Mutating a nanobody against a YopX domain protein

The target is a YopX protein domain-containing protein from Lactobacillaceae.

Target sequence: MNYRNGRKINVGDILWAKAARWIVTDNYQMRLIGKEMEFTQTILPAFVEYVGNVHENPELLEADK

Starting nanobody, numbered sequentially rather than by antibody convention: QVQLVESGGGLVQVGGSLRLSCVVSGSVSNVLATGWYRQAPGKRREMVADIYSSGTTYYAGSVKGRFTISRDNAKKTSYLQMNNVKPEDTGVYYCRLLGSSSYWGQGTQVTVSS

All structures and binding effects described here are computed predictions, not measurements.

1. What does Asn30→Arg + Tyr52→Leu do to the starting baseline? In CDR1, Asn30 hydrogen-bonds to target Arg31, Glu36 and Glu38; in CDR2, Tyr52 contacts target Val11, Asp26 and His55. Result: The variant is predicted to destabilize the complex and is dropped. It cannot be placed reliably, so lost hydrogen bonds or aromatic contact are only possible explanations.

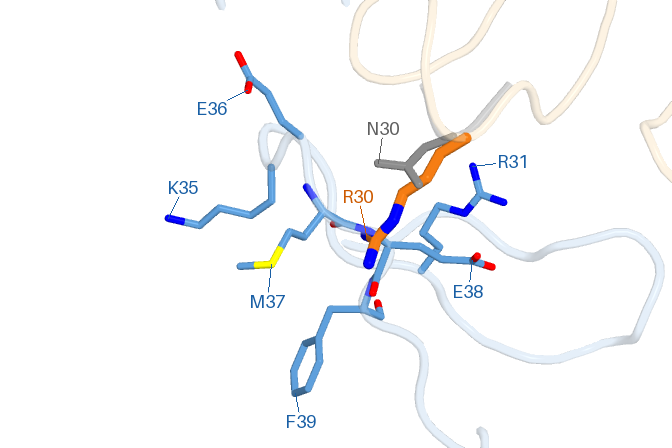
Asn30→Arg overlaid on the earlier pose near target Arg31, Glu36 and Glu38, with the old side chain gray, the new orange and target residues blue. Here and below, any dashes link polar atoms that lie close in one sampled model; the text follows the consensus of the predictions, so the two can differ.

2. How does Tyr52→Trp + Ser102→Ala fare? Tyr52 hydrogen-bonds to target His55, while Ser102 in CDR3 grazes target Leu61 and Glu62. Result: Expected to enhance affinity, this variant becomes the baseline. Trp52 lies against target Val11, Gly12, Ile23 and Asp26, and Ala102 against Leu61. Greater nonpolar burial plausibly outweighs the lost hydrogen bond, though either mutation could be responsible.

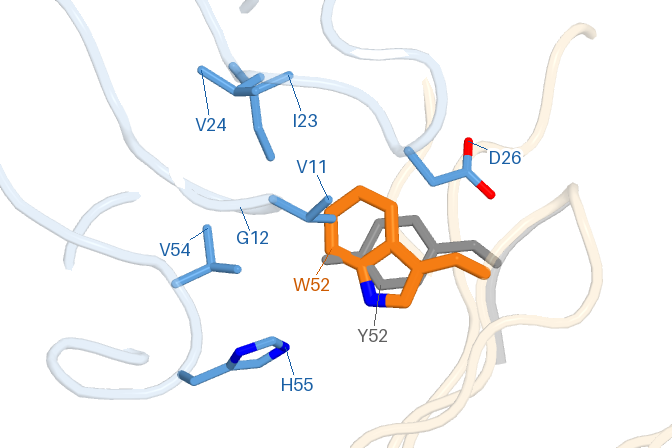
Tyr52→Trp with target Val11, Gly12, Ile23, Asp26 and His55.

3. What follows from Asn30→Asp + Tyr58→Lys? Asn30 touches target Arg31 and Glu38; Tyr58 in CDR2 covers target Val11 and His55. Result: The pair is expected to reduce affinity sharply and is discarded. Its placement is uncertain, but Asp30 might repel target Glu38, and lysine offers no flat ring for packing.

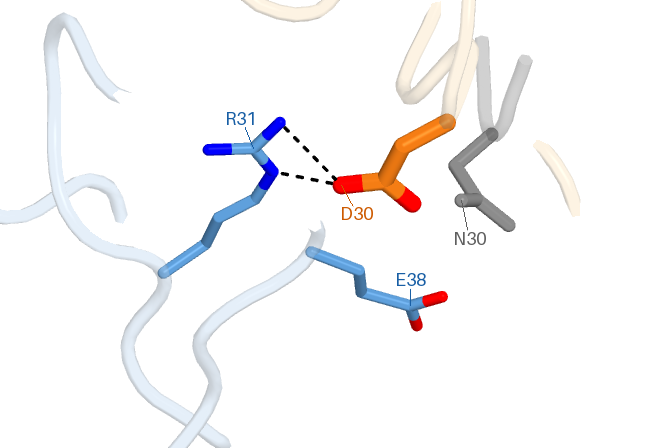
Asn30→Asp with target Arg31 and Glu38.

4. What about Asp50→Glu + Ser100→Thr? Asp50 in CDR2 hydrogen-bonds to target His55, and Ser100 in CDR3 pairs backbones with target Gly34. Result: Though conservative, these mutations are predicted to destabilize the complex greatly, so the baseline stands. No dependable structure emerges; glutamate may be too long beside the histidine.

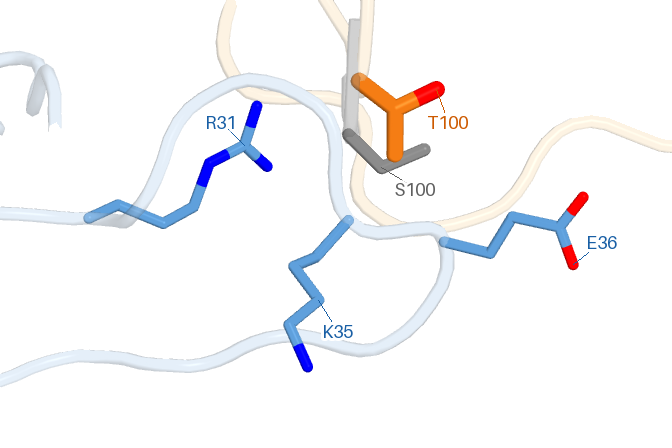
Ser100→Thr with target Arg31, Lys35 and Glu36.

5. How does Asp50→Glu + Gly55→Asp + Ser100→Tyr compare? Asp50 and Ser100 hold target His55 and Gly34, while Gly55 in CDR2 brushes target Asp26. Result: This variant is also expected to reduce affinity greatly and is rejected, its binding mode unresolved. Glu50 recurs as a suspect, and Asp55 could repel target Asp26.

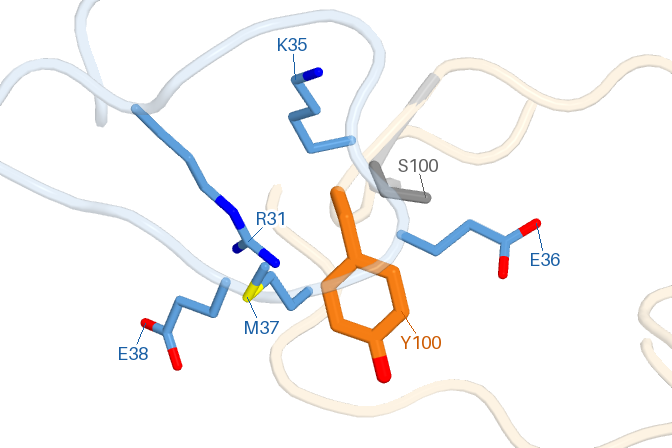
Ser100→Tyr with target Arg31, Lys35, Glu36 and Glu38.

6. What comes of Asn30→Trp + Ser53→Met + Arg96→Tyr? Asn30 meets target Arg31 and Glu38. Ser53 (CDR2) hydrogen-bonds to target Asp26, and Arg96 (CDR3) to the target's Val54 backbone. Result: Predicted affinity is essentially unchanged, and the baseline stays. Trp30 rests on target Arg31 and Glu38, and Tyr96 on Leu61, but the bonds to Asp26 and Val54 from positions 53 and 96 disappear. Gains and losses may cancel.

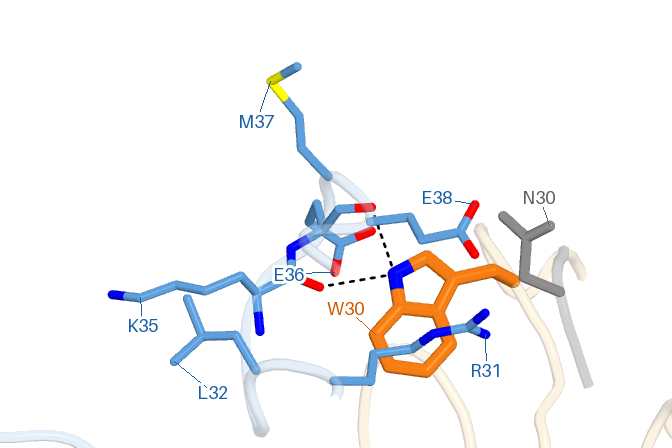
Asn30→Trp with target Arg31, Lys35, Glu36 and Glu38.

7. What is the effect of Asp50→Tyr + Tyr58→Phe? Both existing residues contact target His55, and Tyr58 also touches target Val11. Result: The variant is predicted to destabilize the complex severely and is set aside. With no trustworthy pose, crowding by the much larger Tyr50 is only an inference.

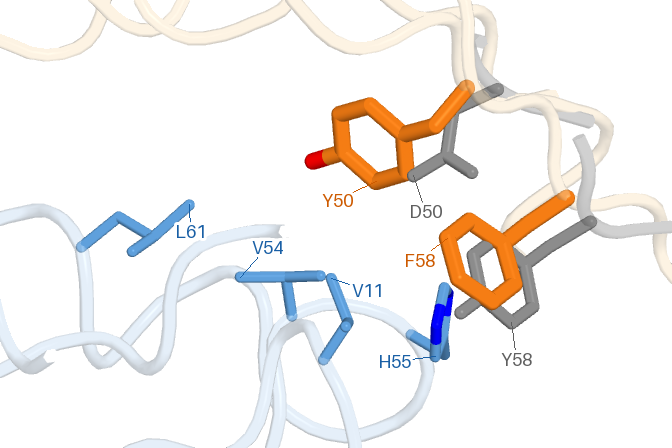
Asp50→Tyr + Tyr58→Phe with target Val11, Val54 and His55.

8. How does Ser53→Tyr + Ala102→Ile turn out? Ser53 bonds to target Asp26 through both backbone and side chain; Ala102 sits against target Leu61. Result: These mutations are expected to reduce affinity and are not kept. Ile102 additionally reaches target Ile33, but Tyr53 retains only the backbone bond, and Ser100 loses target Gly34. The added bulk may shift CDR3.

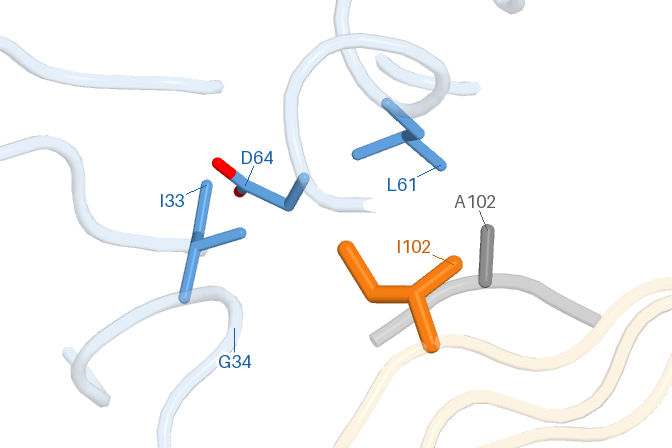
Ala102→Ile with target Ile33, Gly34 and Leu61.

9. What happens with Ser54→Asp + Ser100→Leu? Ser54 in CDR2 hydrogen-bonds to target Asp26, and Ser100 to target Gly34. Result: The pair is predicted to destabilize the complex strongly, leaving the baseline in place. The docking is unreliable, but neighboring aspartates could repel each other.

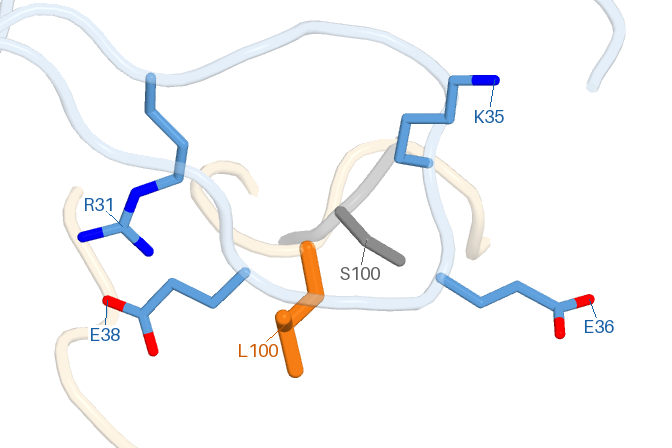
Ser100→Leu with target Arg31, Lys35, Glu36 and Glu38.

10. And Ser54→Asp + Gly99→Ser? Ser54 engages target Asp26, while the backbone of Gly99 in CDR3 bonds to target Arg31. Result: The variant is expected to reduce affinity and is dropped. Asp54 keeps its backbone bond but brings negative charge close to target Asp26, supporting the repulsion idea. Ser99 also loses the bond to target Arg31, which may contribute.

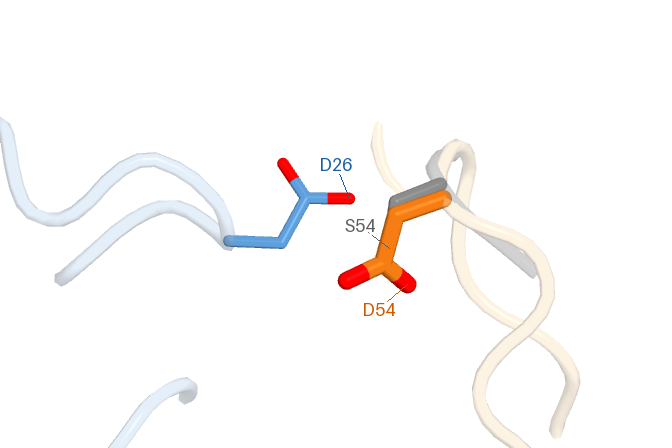
Ser54→Asp with target Asp26.

11. What does Asn30→Gly + Gly99→Tyr + Ser101→Arg bring? Asn30 and Gly99 bond to target Arg31, Asn30 also touches target Glu38, and Ser101 in CDR3 has no lasting partner. Result: Little change in affinity is expected, so the baseline remains. Gly30 keeps its backbone bond, Tyr99 contacts target Glu38, and Arg101 only skims Glu36. The tyrosine may simply replace the packing Asn30 supplied.

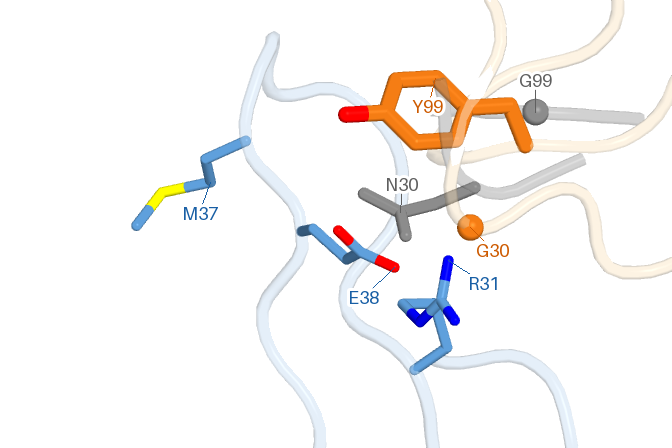
Asn30→Gly + Gly99→Tyr with target Arg31, Met37 and Glu38.

12. Where does Asp50→Ser + Gly55→Gln + Ser100→Tyr lead? Asp50 bonds to target His55, Gly55 grazes target Asp26, and Ser100 pairs with target Gly34. Result: Predicted to stabilize the complex, all three mutations enter the baseline. Ser50 preserves the histidine bond, Gln55 finds no regular partner, and Tyr100 lies along target Arg31 and Glu36, plausibly adding buried surface. Since Tyr100 is tolerated here, variant 5 more likely suffered from Glu50 or Asp55.

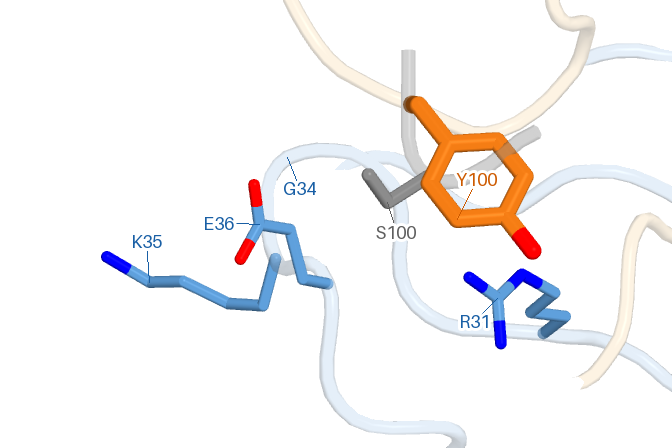
Ser100→Tyr with target Arg31, Gly34, Lys35 and Glu36.

13. What does Tyr58→Phe + Gly99→Tyr do? Tyr58 covers target Val11 and His55; Gly99 now only brushes target Ile23 and the stretch from Arg31 to Gly34. Result: The pair is expected to enhance affinity and is carried forward. Phe58 keeps the same partners, pointing to Tyr50 as variant 7's likelier problem. Tyr99 nestles against target Ile23, Thr25 and Arg31 and pairs backbones with Gly34. It may fill unused space, although its unchanged outcome in variant 11 suggests that context matters.

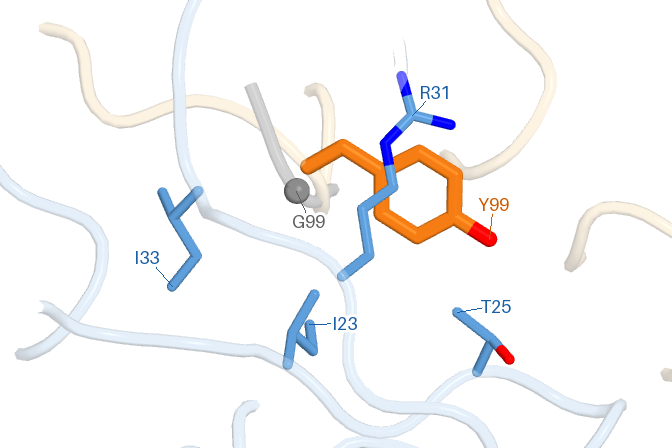
Gly99→Tyr with target Ile23, Thr25, Arg31 and Ile33.

14. How does Ser101→Asn + Ala102→Tyr perform? In this baseline, Ser101 hydrogen-bonds to target Arg21, and Ala102 makes backbone bonds with target Leu61 and Ala63. Result: The variant is predicted to destabilize the complex and is rejected. Both replacements lose those bonds and make only glancing contact, suggesting that this part of CDR3 fits best with small residues.

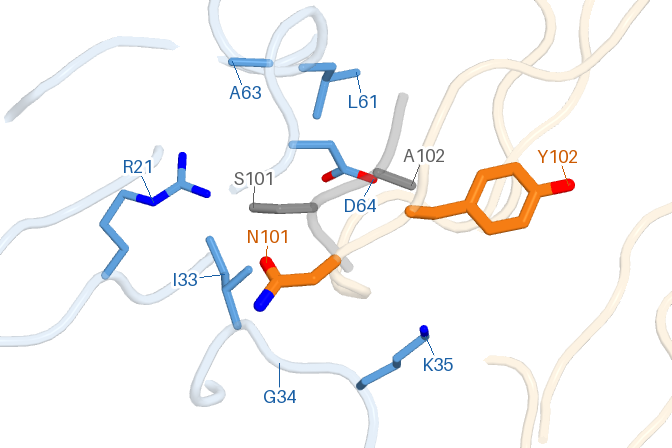
Ser101→Asn + Ala102→Tyr with target Arg21, Leu61 and Ala63.

15. What about Trp52→Tyr + Phe58→Tyr + Tyr100→Asn? Trp52 spans target Val11, Gly12, Ile23, Asp26, Val54 and His55. Phe58 touches target Val11 and His55, and Tyr100 target Gly34 and Lys35. Result: The combination is expected to reduce affinity drastically and is not adopted. No credible pose is found, but shrinking the side chains at 52 and 100 together may remove too much packing.

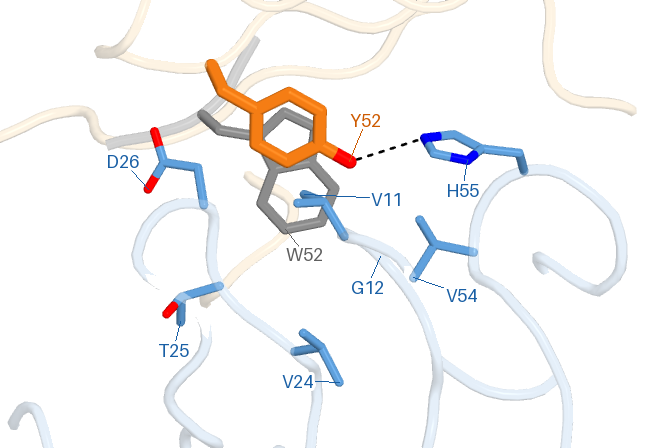
Trp52→Tyr with target Val11, Gly12, Asp26, Val54 and His55.

16. What follows from Ser29→Thr + Ser50→Asp? Ser29 in CDR1 has no persistent contact, and Ser50 hydrogen-bonds to target His55. Result: The variant is predicted to stabilize the complex and becomes the baseline. Thr29 and neighboring Asn30 gain hydrogen bonds to target Glu38, while the restored Asp50 both bonds to and presses against target His55. Either gain could explain the outcome.

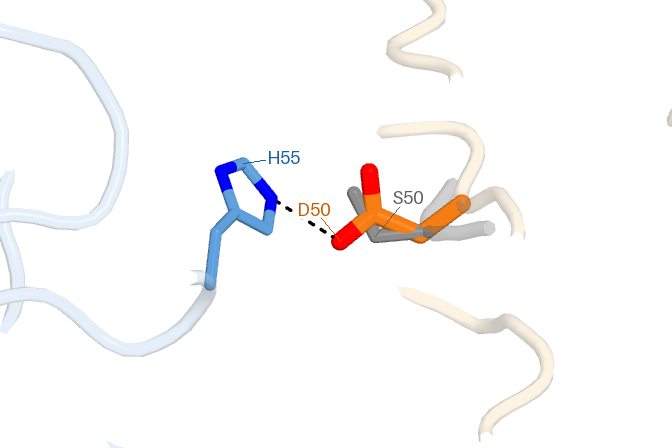
Ser50→Asp with target His55.

Variant 16 is the best overall, with a confidently modelled interface and far higher predicted affinity than the start. It carries Ser29→Thr + Tyr52→Trp + Gly55→Gln + Tyr58→Phe + Gly99→Tyr + Ser100→Tyr + Ser102→Ala.

Final sequence: QVQLVESGGGLVQVGGSLRLSCVVSGSVTNVLATGWYRQAPGKRREMVADIWSSQTTFYAGSVKGRFTISRDNAKKTSYLQMNNVKPEDTGVYYCRLLYYSAYWGQGTQVTVSS

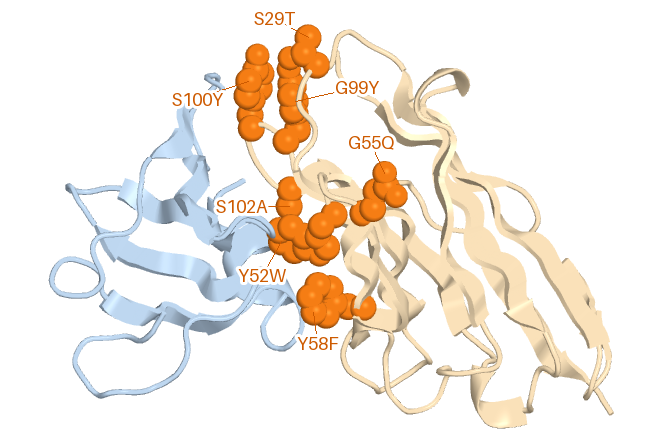
The final complex, with the target pale blue, the binder pale orange and side chains differing from the start as orange spheres.

What does this target want? The predictions favor aromatic side chains in two regions. Binder Trp52 and Phe58 cover the surface around target Val11, Ile23 and His55, supported by Leu32 and Leu98. Binder Tyr99 and Tyr100 lie along target Arg31 and the loop from Gly34 to Glu38. Compact polar residues supply hydrogen bonds: binder Asp50 to target His55, Ser53, Ser54 and Thr56 around target Asp26, and Thr29 and Asn30 to target Glu38. A small Ala102 suits target Leu61.

The predictions disfavor negative charge near target Asp26 and possibly Glu38, anything longer than aspartate at binder position 50, bulk at 102, and losing the aromatic rings at 52 or 58. Because every variant combines mutations, these individual preferences remain inferences.